# Reading a nanobody interface on a bacterial CARD domain-containing protein

The starting design is a 123-residue nanobody (VHH) set against a largely helical surface of a bacterial CARD domain-containing protein. Every structure and binding outcome here is computed, and none is measured.

Target sequence: MEQREIELIEQLVGQDSEINALWNQHNEFKKLIDKMEAKSYLSDTETQEVKELKKKKLAGKTKLQALLDKHK

Starting nanobody: QVQLQESGGGLVQAGSSLRLACAATGSFDYLLRMGWYRQAPGKQRGMVAIIASSGGADYADSVKGRFTISRDNAKNTVYLQMNSLKPEDTATYYCHARALVRRGSRYKIGDYWGQGTQVTVSS

Modelled complex:
């Protein structure tokens, strides 16, 4: 996600509750993904969990970008 | 938040089977990984089996081939089928779920635990 988009999001989180929620969700998924990928080993279940988290993070990012486009 | 309710524990003889169930209720957007852990007195809580929402599962070596984890995503329920039970399987069994929860504009991914169900296997 580009820095200009991040700056726009941070300006809008106080004005738009859905932008705020999607930005918070993005950061929650990123934090967990980063924690899991920092491990030296992931089981098959954990690997599938990371894939699921990445898919949900991408879906949320797409929705967030659509909302930002309304402010451009 | 998420509440987990275990059922199906009890006292059985070695070689018997039991099926544990754990239903998730409350306010959550997604259940991610679910699982079963167990703790015998004087020991640390250890993983028994875990399952992703896609159905991929892992087992502790001590239960592989005897226990089967499954989940019903429509019912938000995870199951543990325990076959060929041994006295060594005696423990309190705890349900675990990882869930995405939203309150207002705040999401959190948390780990949630049931209160446990006792499984006792006599020789």
């Amino acid at each position: 996600m580009e820095q200009r988009e991040i700056e726009l999001i941070e300006q809008l989180v106080g004005q738009d509750s859905e932008i705020n929620a999607l930005w918070n969700q993005h950061n929650e998924f990123k934090k967990l993904i980063d924690k899991m990928e920092a491990k030296s080993y992931l089981s098959d279940t954990e690997t599938q969990e990371v894939k699921e988290l990445k898919k949900k993070k991408l879906a949320g990012k797409t929705k967030l970008q659509a909302l930002l486009d309304k402010h451009k | 938040q998420v509440q987990l309710q275990e059922s199906g524990g009890g006292l059985v003889q070695a070689g018997s089977s039991l099926r544990l169930a754990c239903a998730a209720t409350g306010s959550f957007d997604y259940l991610l990984r679910m699982g079963w852990y167990r703790q015998a007195p004087g020991k640390q809580r250890g993983m028994v089996a875990i399952i992703a929402s896609s159905g991929g599962a892992d087992y502790a070596d001590s239960v592989k081939g005897r226990f089967t984890i499954s989940r019903d995503n429509a019912k938000n329920t995870v199951y543990l089928q325990m076959n060929s039970l041994k006295p060594e399987d005696t423990a309190t069994y705890y349900c675990h779920a990882r869930a995405l929860v939203r309150r207002g504009s705040r999401y959190k991914i948390g780990d949630y635990w049931g209160q446990g169900t006792q499984v006792t296997v006599s020789s």

Numbering runs sequentially along each chain, without an antibody scheme. CDR2 sits over target S43, T45 and E52, while CDR1 reaches target E49, L53 and K56. CDR3 stretches across target Q25, E28, F29 and L32. Binder R33 and R98 both form salt bridges with target E49.

Each mutant is built on and compared with the template, the best design so far. Mutations are always in the binder.

## 1. Y30→N/S54→K/R98→P

Binder Y30 rests on target K56, S54 hydrogen-bonds to target E52, and R98 pairs with target E49 while touching target L32. What happens when all three change?

Prediction: The mutant is expected to be a much weaker binder. It has no reliable placement on the target. Losing a ring and a salt bridge could each matter, as could proline's constraint on CDR3.

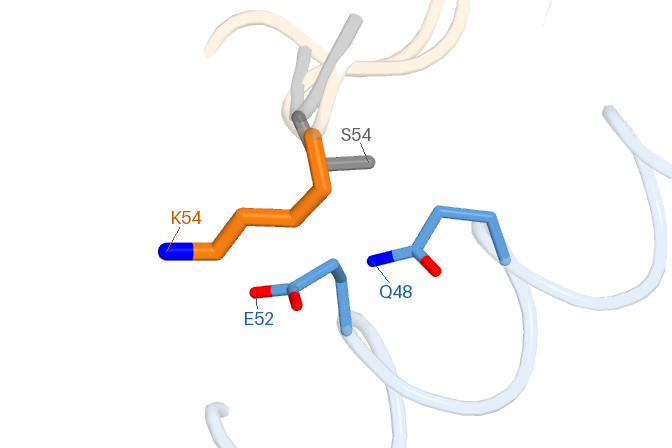
Binder S54→K near target Q48 and E52, with the old side chain gray, the new one orange and target residues blue. The close-ups each come from a single predicted structure, whose polar contacts are dashed; only those that persist from model to model count as bonds in the text.

## 2. G56→V

In CDR2, G56 makes a backbone hydrogen bond to target T45. What does adding a side chain do?

Prediction: Valine is predicted to strengthen binding, and this mutant becomes the template. V56 nestles against target D44 and Q48, probably covering surface that glycine cannot. The pose shifts: binder Y30 gains a hydrogen bond to target E52, binder S53 loses one, and binder L32 moves from target L53 and K56 to E49.

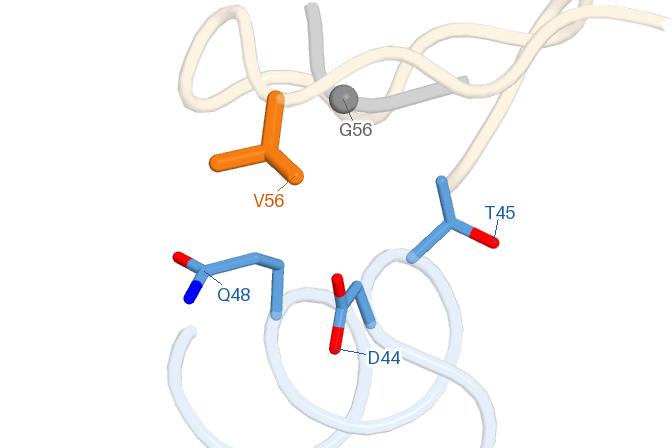
Binder G56→V with target D44, T45 and Q48.

## 3. V56→H

V56 lies against target D44 and Q48. How does a polar ring fare there?

Prediction: Computed affinity decreases. H56 touches Q48 but not D44, and binder A52 and Y30 lose packing against target Q48 and E52, respectively. The ring may fit less snugly than compact valine.

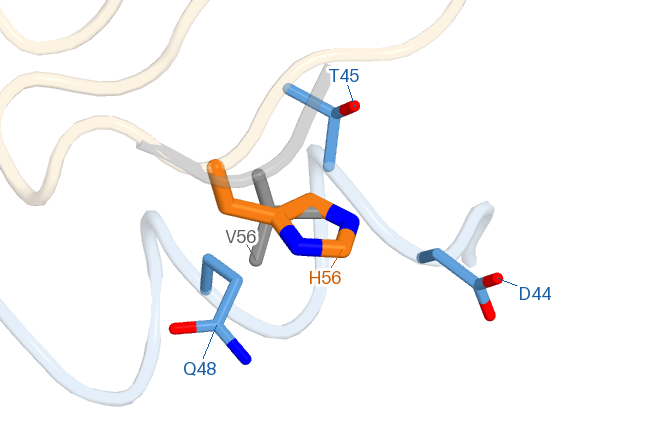
Binder V56→H with target D44, T45 and Q48.

## 4. S54→D

In the template's pose, CDR2's S54 touches and hydrogen-bonds to target Q48. What about a carboxylate here?

Prediction: Aspartate is predicted to weaken binding. D54 gives up Q48 and sits near target E52, where like charges probably repel. Binder V56 also loses Q48.

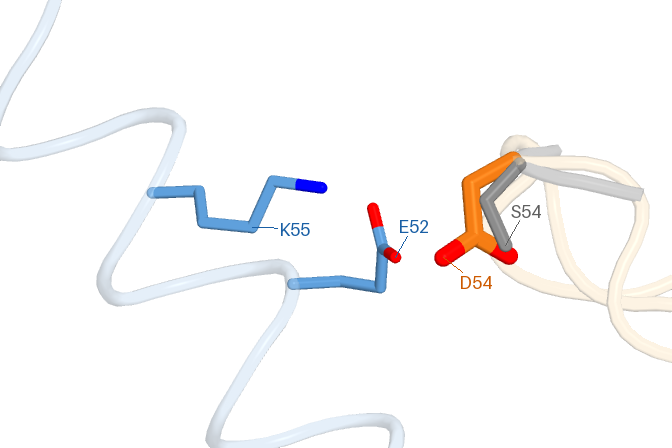
Binder S54→D near target E52 and K55, with the old binder laid onto the new pose.

## 5. S53→D/V56→L/Y107→L

S53 grazes target E52, and V56 contacts target D44 and Q48. CDR3's Y107 covers target Q25, E28 and F29, hydrogen-bonding to Q25 and, through a backbone link, to E28. How does this combination bind?

Prediction: Modelled affinity decreases sharply. D53 brings negative charge toward E52, L56 keeps only D44, and L107 loses Q25. Any of these could contribute.

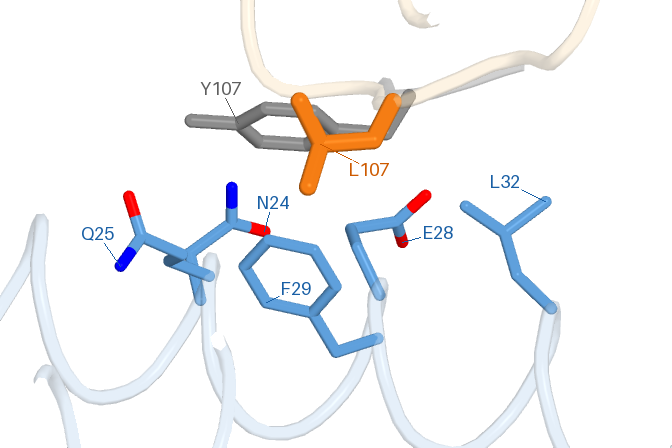
Binder Y107→L with target N24, Q25, E28, F29 and L32.

## 6. I50→H/D58→Y/Y107→N

In CDR2, I50 leans on target T45 and D58 only brushes it, while Y107 spans target Q25, E28 and F29. What follows from replacing them together?

Prediction: A far weaker binder is expected, with no dependable pose. Asparagine offers much less packing surface than tyrosine, but its effect cannot be separated from the CDR2 mutations.

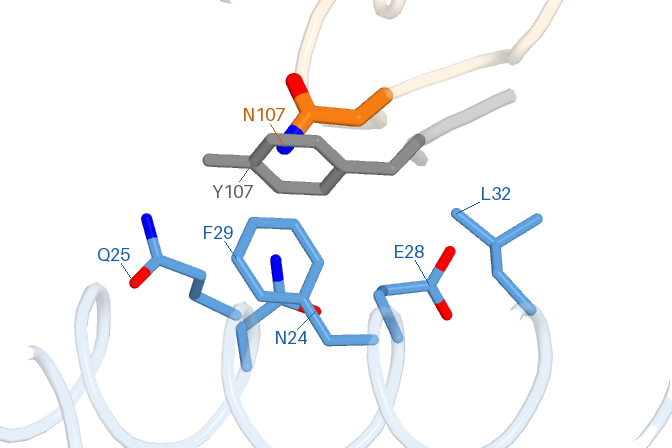
Binder Y107→N, laid onto the template's pose, with target N24, Q25, E28, F29 and L32.

## 7. R33→K

CDR1's R33 lies against target E49 and forms a salt bridge with it. Is one positive residue equivalent to another?

Prediction: Lysine is predicted to weaken binding greatly. Yet K33 keeps the salt bridge and adds contact with target T45, so the contacts do not explain the loss.

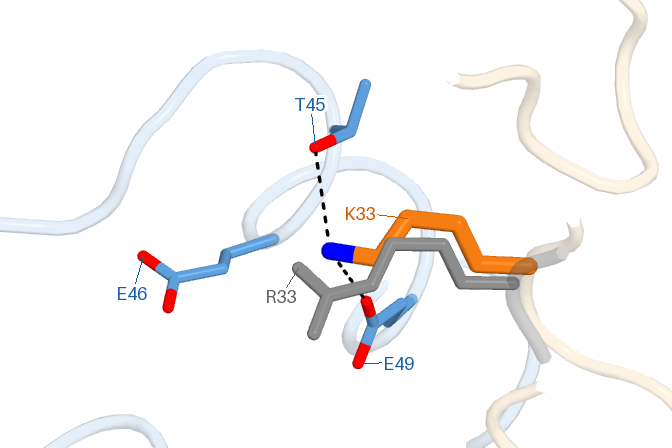
Binder R33→K with target T45, E46 and E49.

## 8. S105→T

In CDR3, S105 has a backbone hydrogen bond to target N24. What does an extra methyl group do?

Prediction: Computed affinity is essentially unchanged, and the template keeps serine. T105 makes the same bond, which probably depends little on the methyl group.

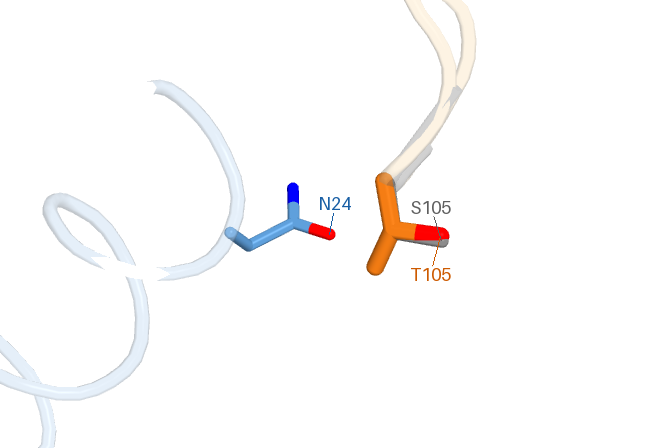
Binder S105→T with target N24.

## 9. Y30→F/R98→K/L100→E

Y30 contacts target E52 and K56 and hydrogen-bonds to E52. In CDR3, R98 pairs with target E49, and L100 rests on target F29. Where do these swaps lead?

Prediction: They are predicted to weaken binding severely, leaving the pose uncertain. Placing glutamate beside hydrophobic F29 is a plausible cost, though it is not tested alone.

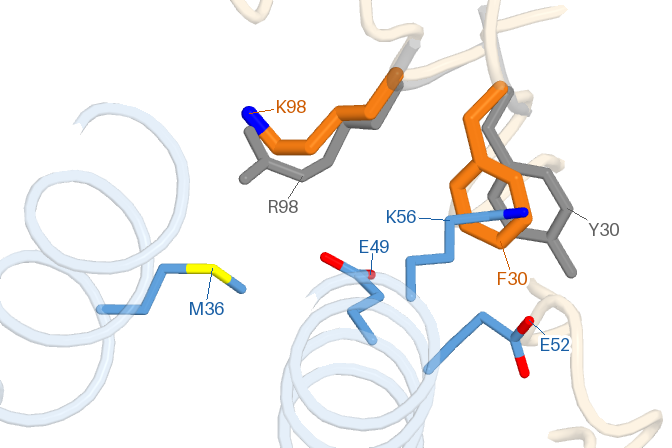
Binder Y30→F/R98→K, laid onto the template's pose, with target M36, E49, E52 and K56.

## 10. R33→I/S105→T/K108→G

R33 pairs with target E49, S105 bonds to target N24, and CDR3's K108 skims target L32. What is their joint effect?

Prediction: Modelled affinity decreases steeply. I33 touches target T45 and E49 but cannot hydrogen-bond through its side chain. T105 loses the N24 bond, G108 has no lasting contact, and binder Y107 loses its backbone bond to target E28. Glycine may loosen CDR3, although no mutant isolates it.

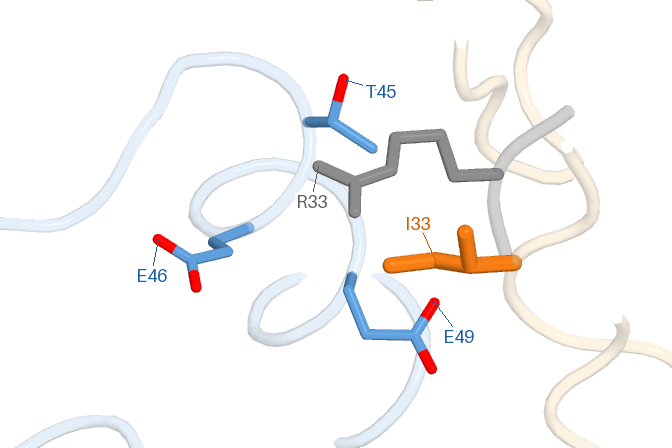
Binder R33→I with target T45, E46 and E49.

## 11. Y30→K/R33→P/S105→A

Y30 lies along target E52 and K56, R33 pairs with target E49, and S105 bonds to target N24. How does the interface respond?

Prediction: This mutant is expected to be a far weaker binder, and no convincing pose emerges. Lysine might repel K56, and proline might distort CDR1.

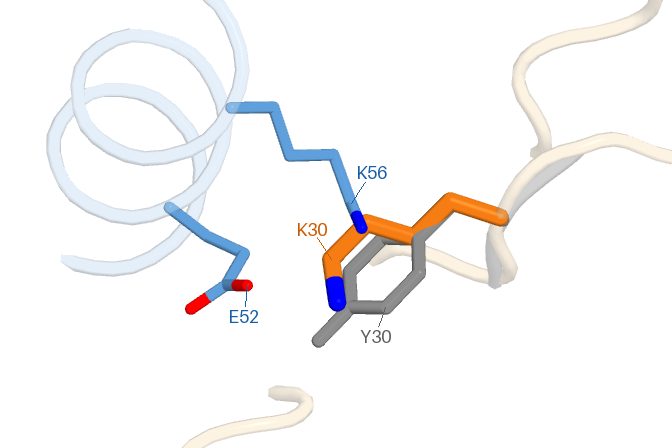
Binder Y30→K, laid onto the template's pose, with target E52 and K56.

## 12. V56→N

V56 sits against target D44 and Q48. How does a small amide compare?

Prediction: Asparagine is predicted to weaken binding substantially. N56 keeps Q48 and restores the backbone bond to target T45, but loses D44. The pose shifts, separating binder Y30 from target E52 and binder L32 from target E49. Valine's packing may help hold the nanobody in its orientation.

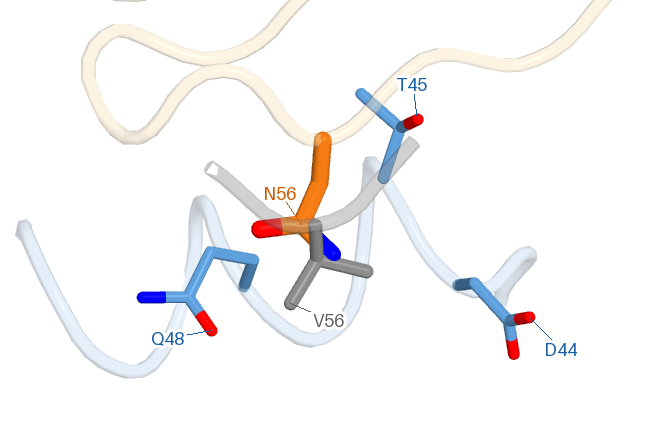
Binder V56→N with target D44, T45 and Q48.

## 13. L32→H/A52→N/V56→Q

Binder L32 touches target E49, A52 touches target Q48, and V56 meets target D44 and Q48. What if all three become polar?

Prediction: Computed affinity decreases heavily, and the placement becomes unreliable. These polar groups may shed water without finding suitable partners, though their individual roles are unknown.

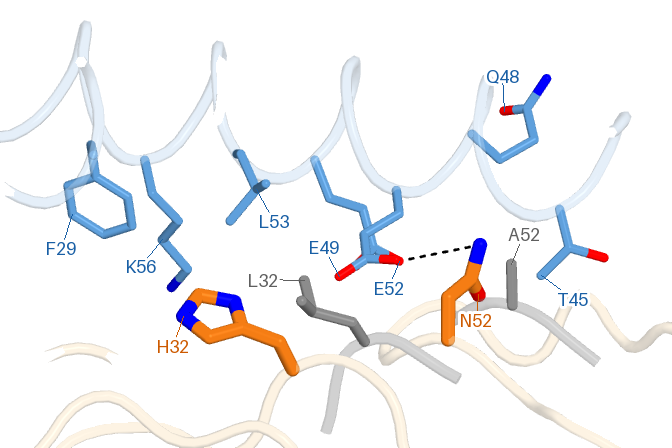
Binder L32→H/A52→N with target F29, T45, Q48, E49, E52, L53 and K56.

## 14. V56→R

V56 contacts target Q48 and the acidic D44. What does a positive charge bring?

Prediction: A weaker binder is expected. R56 does form a salt bridge with D44, and it touches target T45 and Q48. However, the pose shifts, again parting binder Y30 from target E52 and binder L32 from target E49. The local gain apparently does not repay that rearrangement.

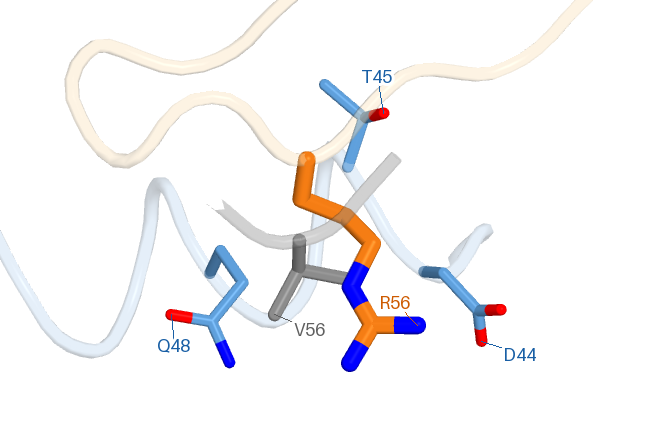
Binder V56→R with target D44, T45 and Q48.

## 15. Y30→F

Y30 rests on target E52 and K56 and hydrogen-bonds to E52. What happens without its hydroxyl?

Prediction: Modelled affinity increases, and F30 joins V56 in the template. The ring keeps both packing partners without the hydrogen bond, while binder L100 gains contact with target L53. The hydroxyl may cost more to remove from water than its bond returns. This also points toward R98→K/L100→E as the difficulty in mutant 9.

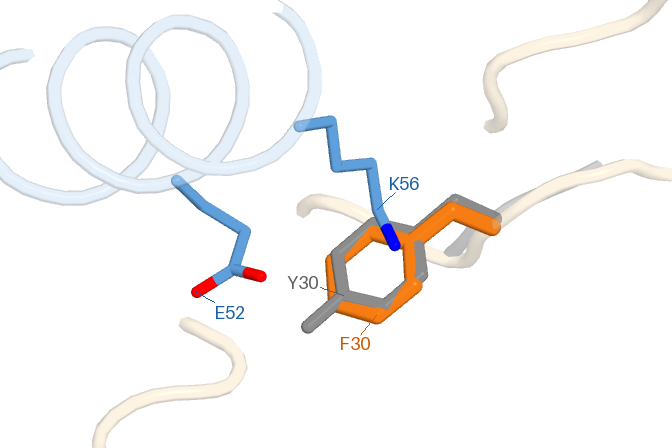
Binder Y30→F with target E52 and K56.

## 16. L100→W/R106→H/I109→W

In CDR3, L100 contacts target F29 and L53, R106 brushes target E28, and I109 rests on target L32. How do three rings fit?

Prediction: The set is predicted to weaken binding markedly. W100 reaches target Q25, E28 and F29, W109 covers target F29, L32 and L53, and H106 grazes target N20 and N24. The pose shifts, and binder A52 and S54 lose packing against target Q48. Added bulk may push the other loops out of place.

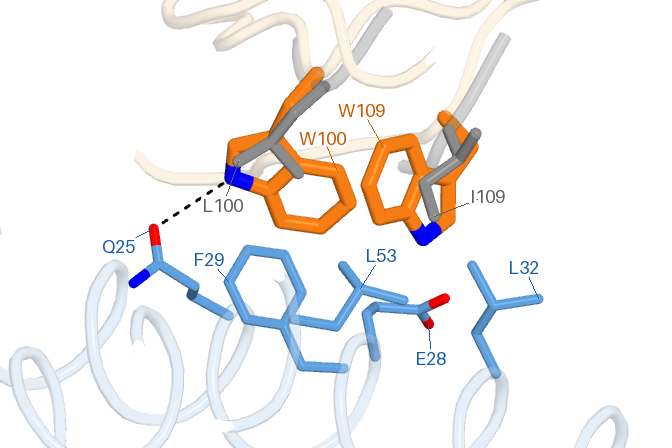
Binder L100→W/I109→W with target Q25, E28, F29, L32 and L53, the old binder laid onto the new pose.

## 17. S54→L/D58→T/R98→K

S54 hydrogen-bonds to target Q48, D58 skims target T45, and R98 pairs with target E49. What does this trio do?

Prediction: The result is expected to be a much weaker binder. L54 touches Q48 and target E52 without the hydrogen bond, T58 remains marginal, and K98 keeps the salt bridge. Binder L100 loses target L53. That loss or the missing serine bond may contribute.

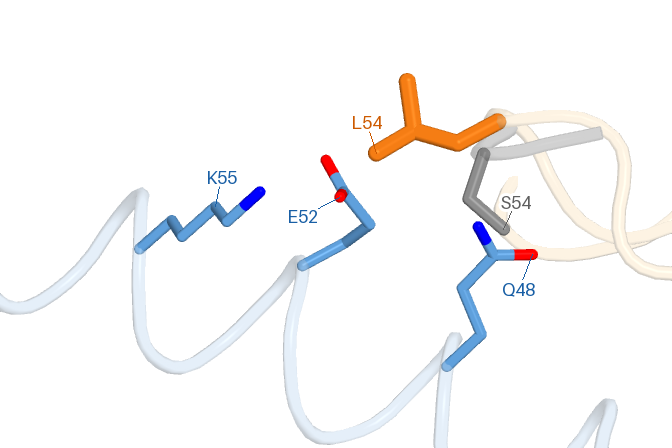
Binder S54→L with target Q48, E52 and K55.

## 18. F30→W

F30 lies against target E52 and K56. How does a larger ring compare?

Prediction: Computed affinity decreases. W30 additionally reaches target E49 and L53, but binder A52 and S54 lose their hold on target Q48. The extra bulk in CDR1 may unseat CDR2.

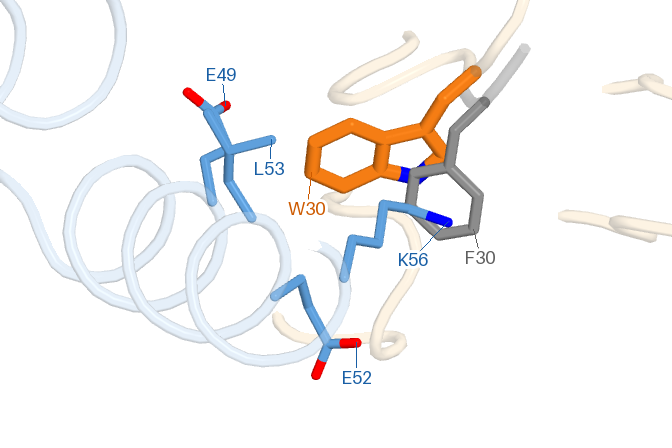
Binder F30→W with target E49, E52, L53 and K56.

## 19. R33→S/D58→E/S105→T

R33 forms a salt bridge with target E49, D58 only grazes target T45, and S105 bonds to target N24. What comes of changing these together?

Prediction: The combination is predicted to strengthen binding, and all three mutations enter the template. S33 hydrogen-bonds to E49, against which binder R98 now also packs. E58 rests on T45 and hydrogen-bonds to the backbone of target D44 and T45, plausibly through its longer reach. T105 keeps the N24 bond. Threonine is neutral alone in mutant 8, so the other two are likelier contributors, but neither is isolated.

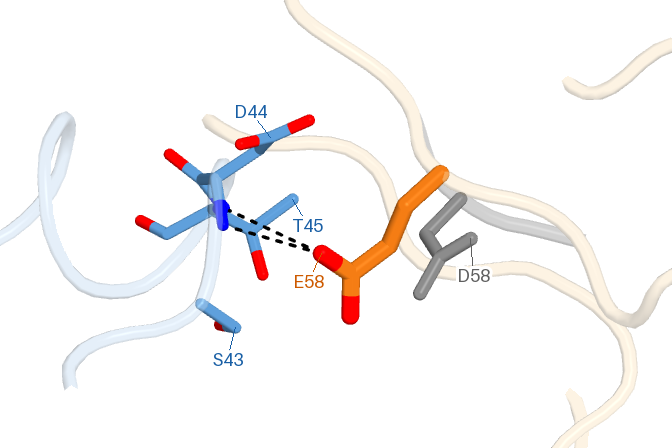
Binder D58→E with target S43, D44 and T45.

## The resulting design

Mutant 19 is the best overall, carrying Y30→F/R33→S/G56→V/D58→E/S105→T. Its interface is modelled with confidence, and it is expected to be a far stronger binder than the starting design.

Final nanobody: QVQLQESGGGLVQAGSSLRLACAATGSFDFLLSMGWYRQAPGKQRGMVAIIASSGVAEYADSVKGRFTISRDNAKNTVYLQMNSLKPEDTATYYCHARALVRRGTRYKIGDYWGQGTQVTVSS

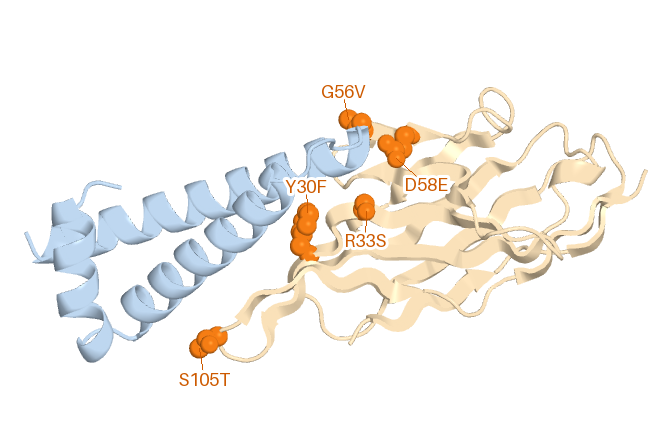
The whole final complex, with the target pale blue, the binder pale orange and side chains that differ from the start as orange spheres.

## What this target wants

The predictions favor moderately sized packing groups: valine at binder position 56 against target D44 and Q48, and phenylalanine at 30 against target E52 and K56. They also favor a small, neutral hydrogen-bonding residue at 54, facing target Q48.

Target E49 is met by binder R98 and S33, and the backbone of target D44 and T45 by binder E58, although S33 and E58 are supported only in combination. In CDR3, binder L100 and I109 cover the hydrophobic patch of target F29, L32 and L53, while binder Y107 spans target Q25 to F29. These CDR3 residues are never varied alone. Position 105 accepts serine or threonine.

The predictions argue against negative charge near target E52, lysine at binder 33, histidine, asparagine or arginine at 56, and tryptophan at 30. They favor side chains that let all three loops stay seated over those that add a local contact at another loop's expense.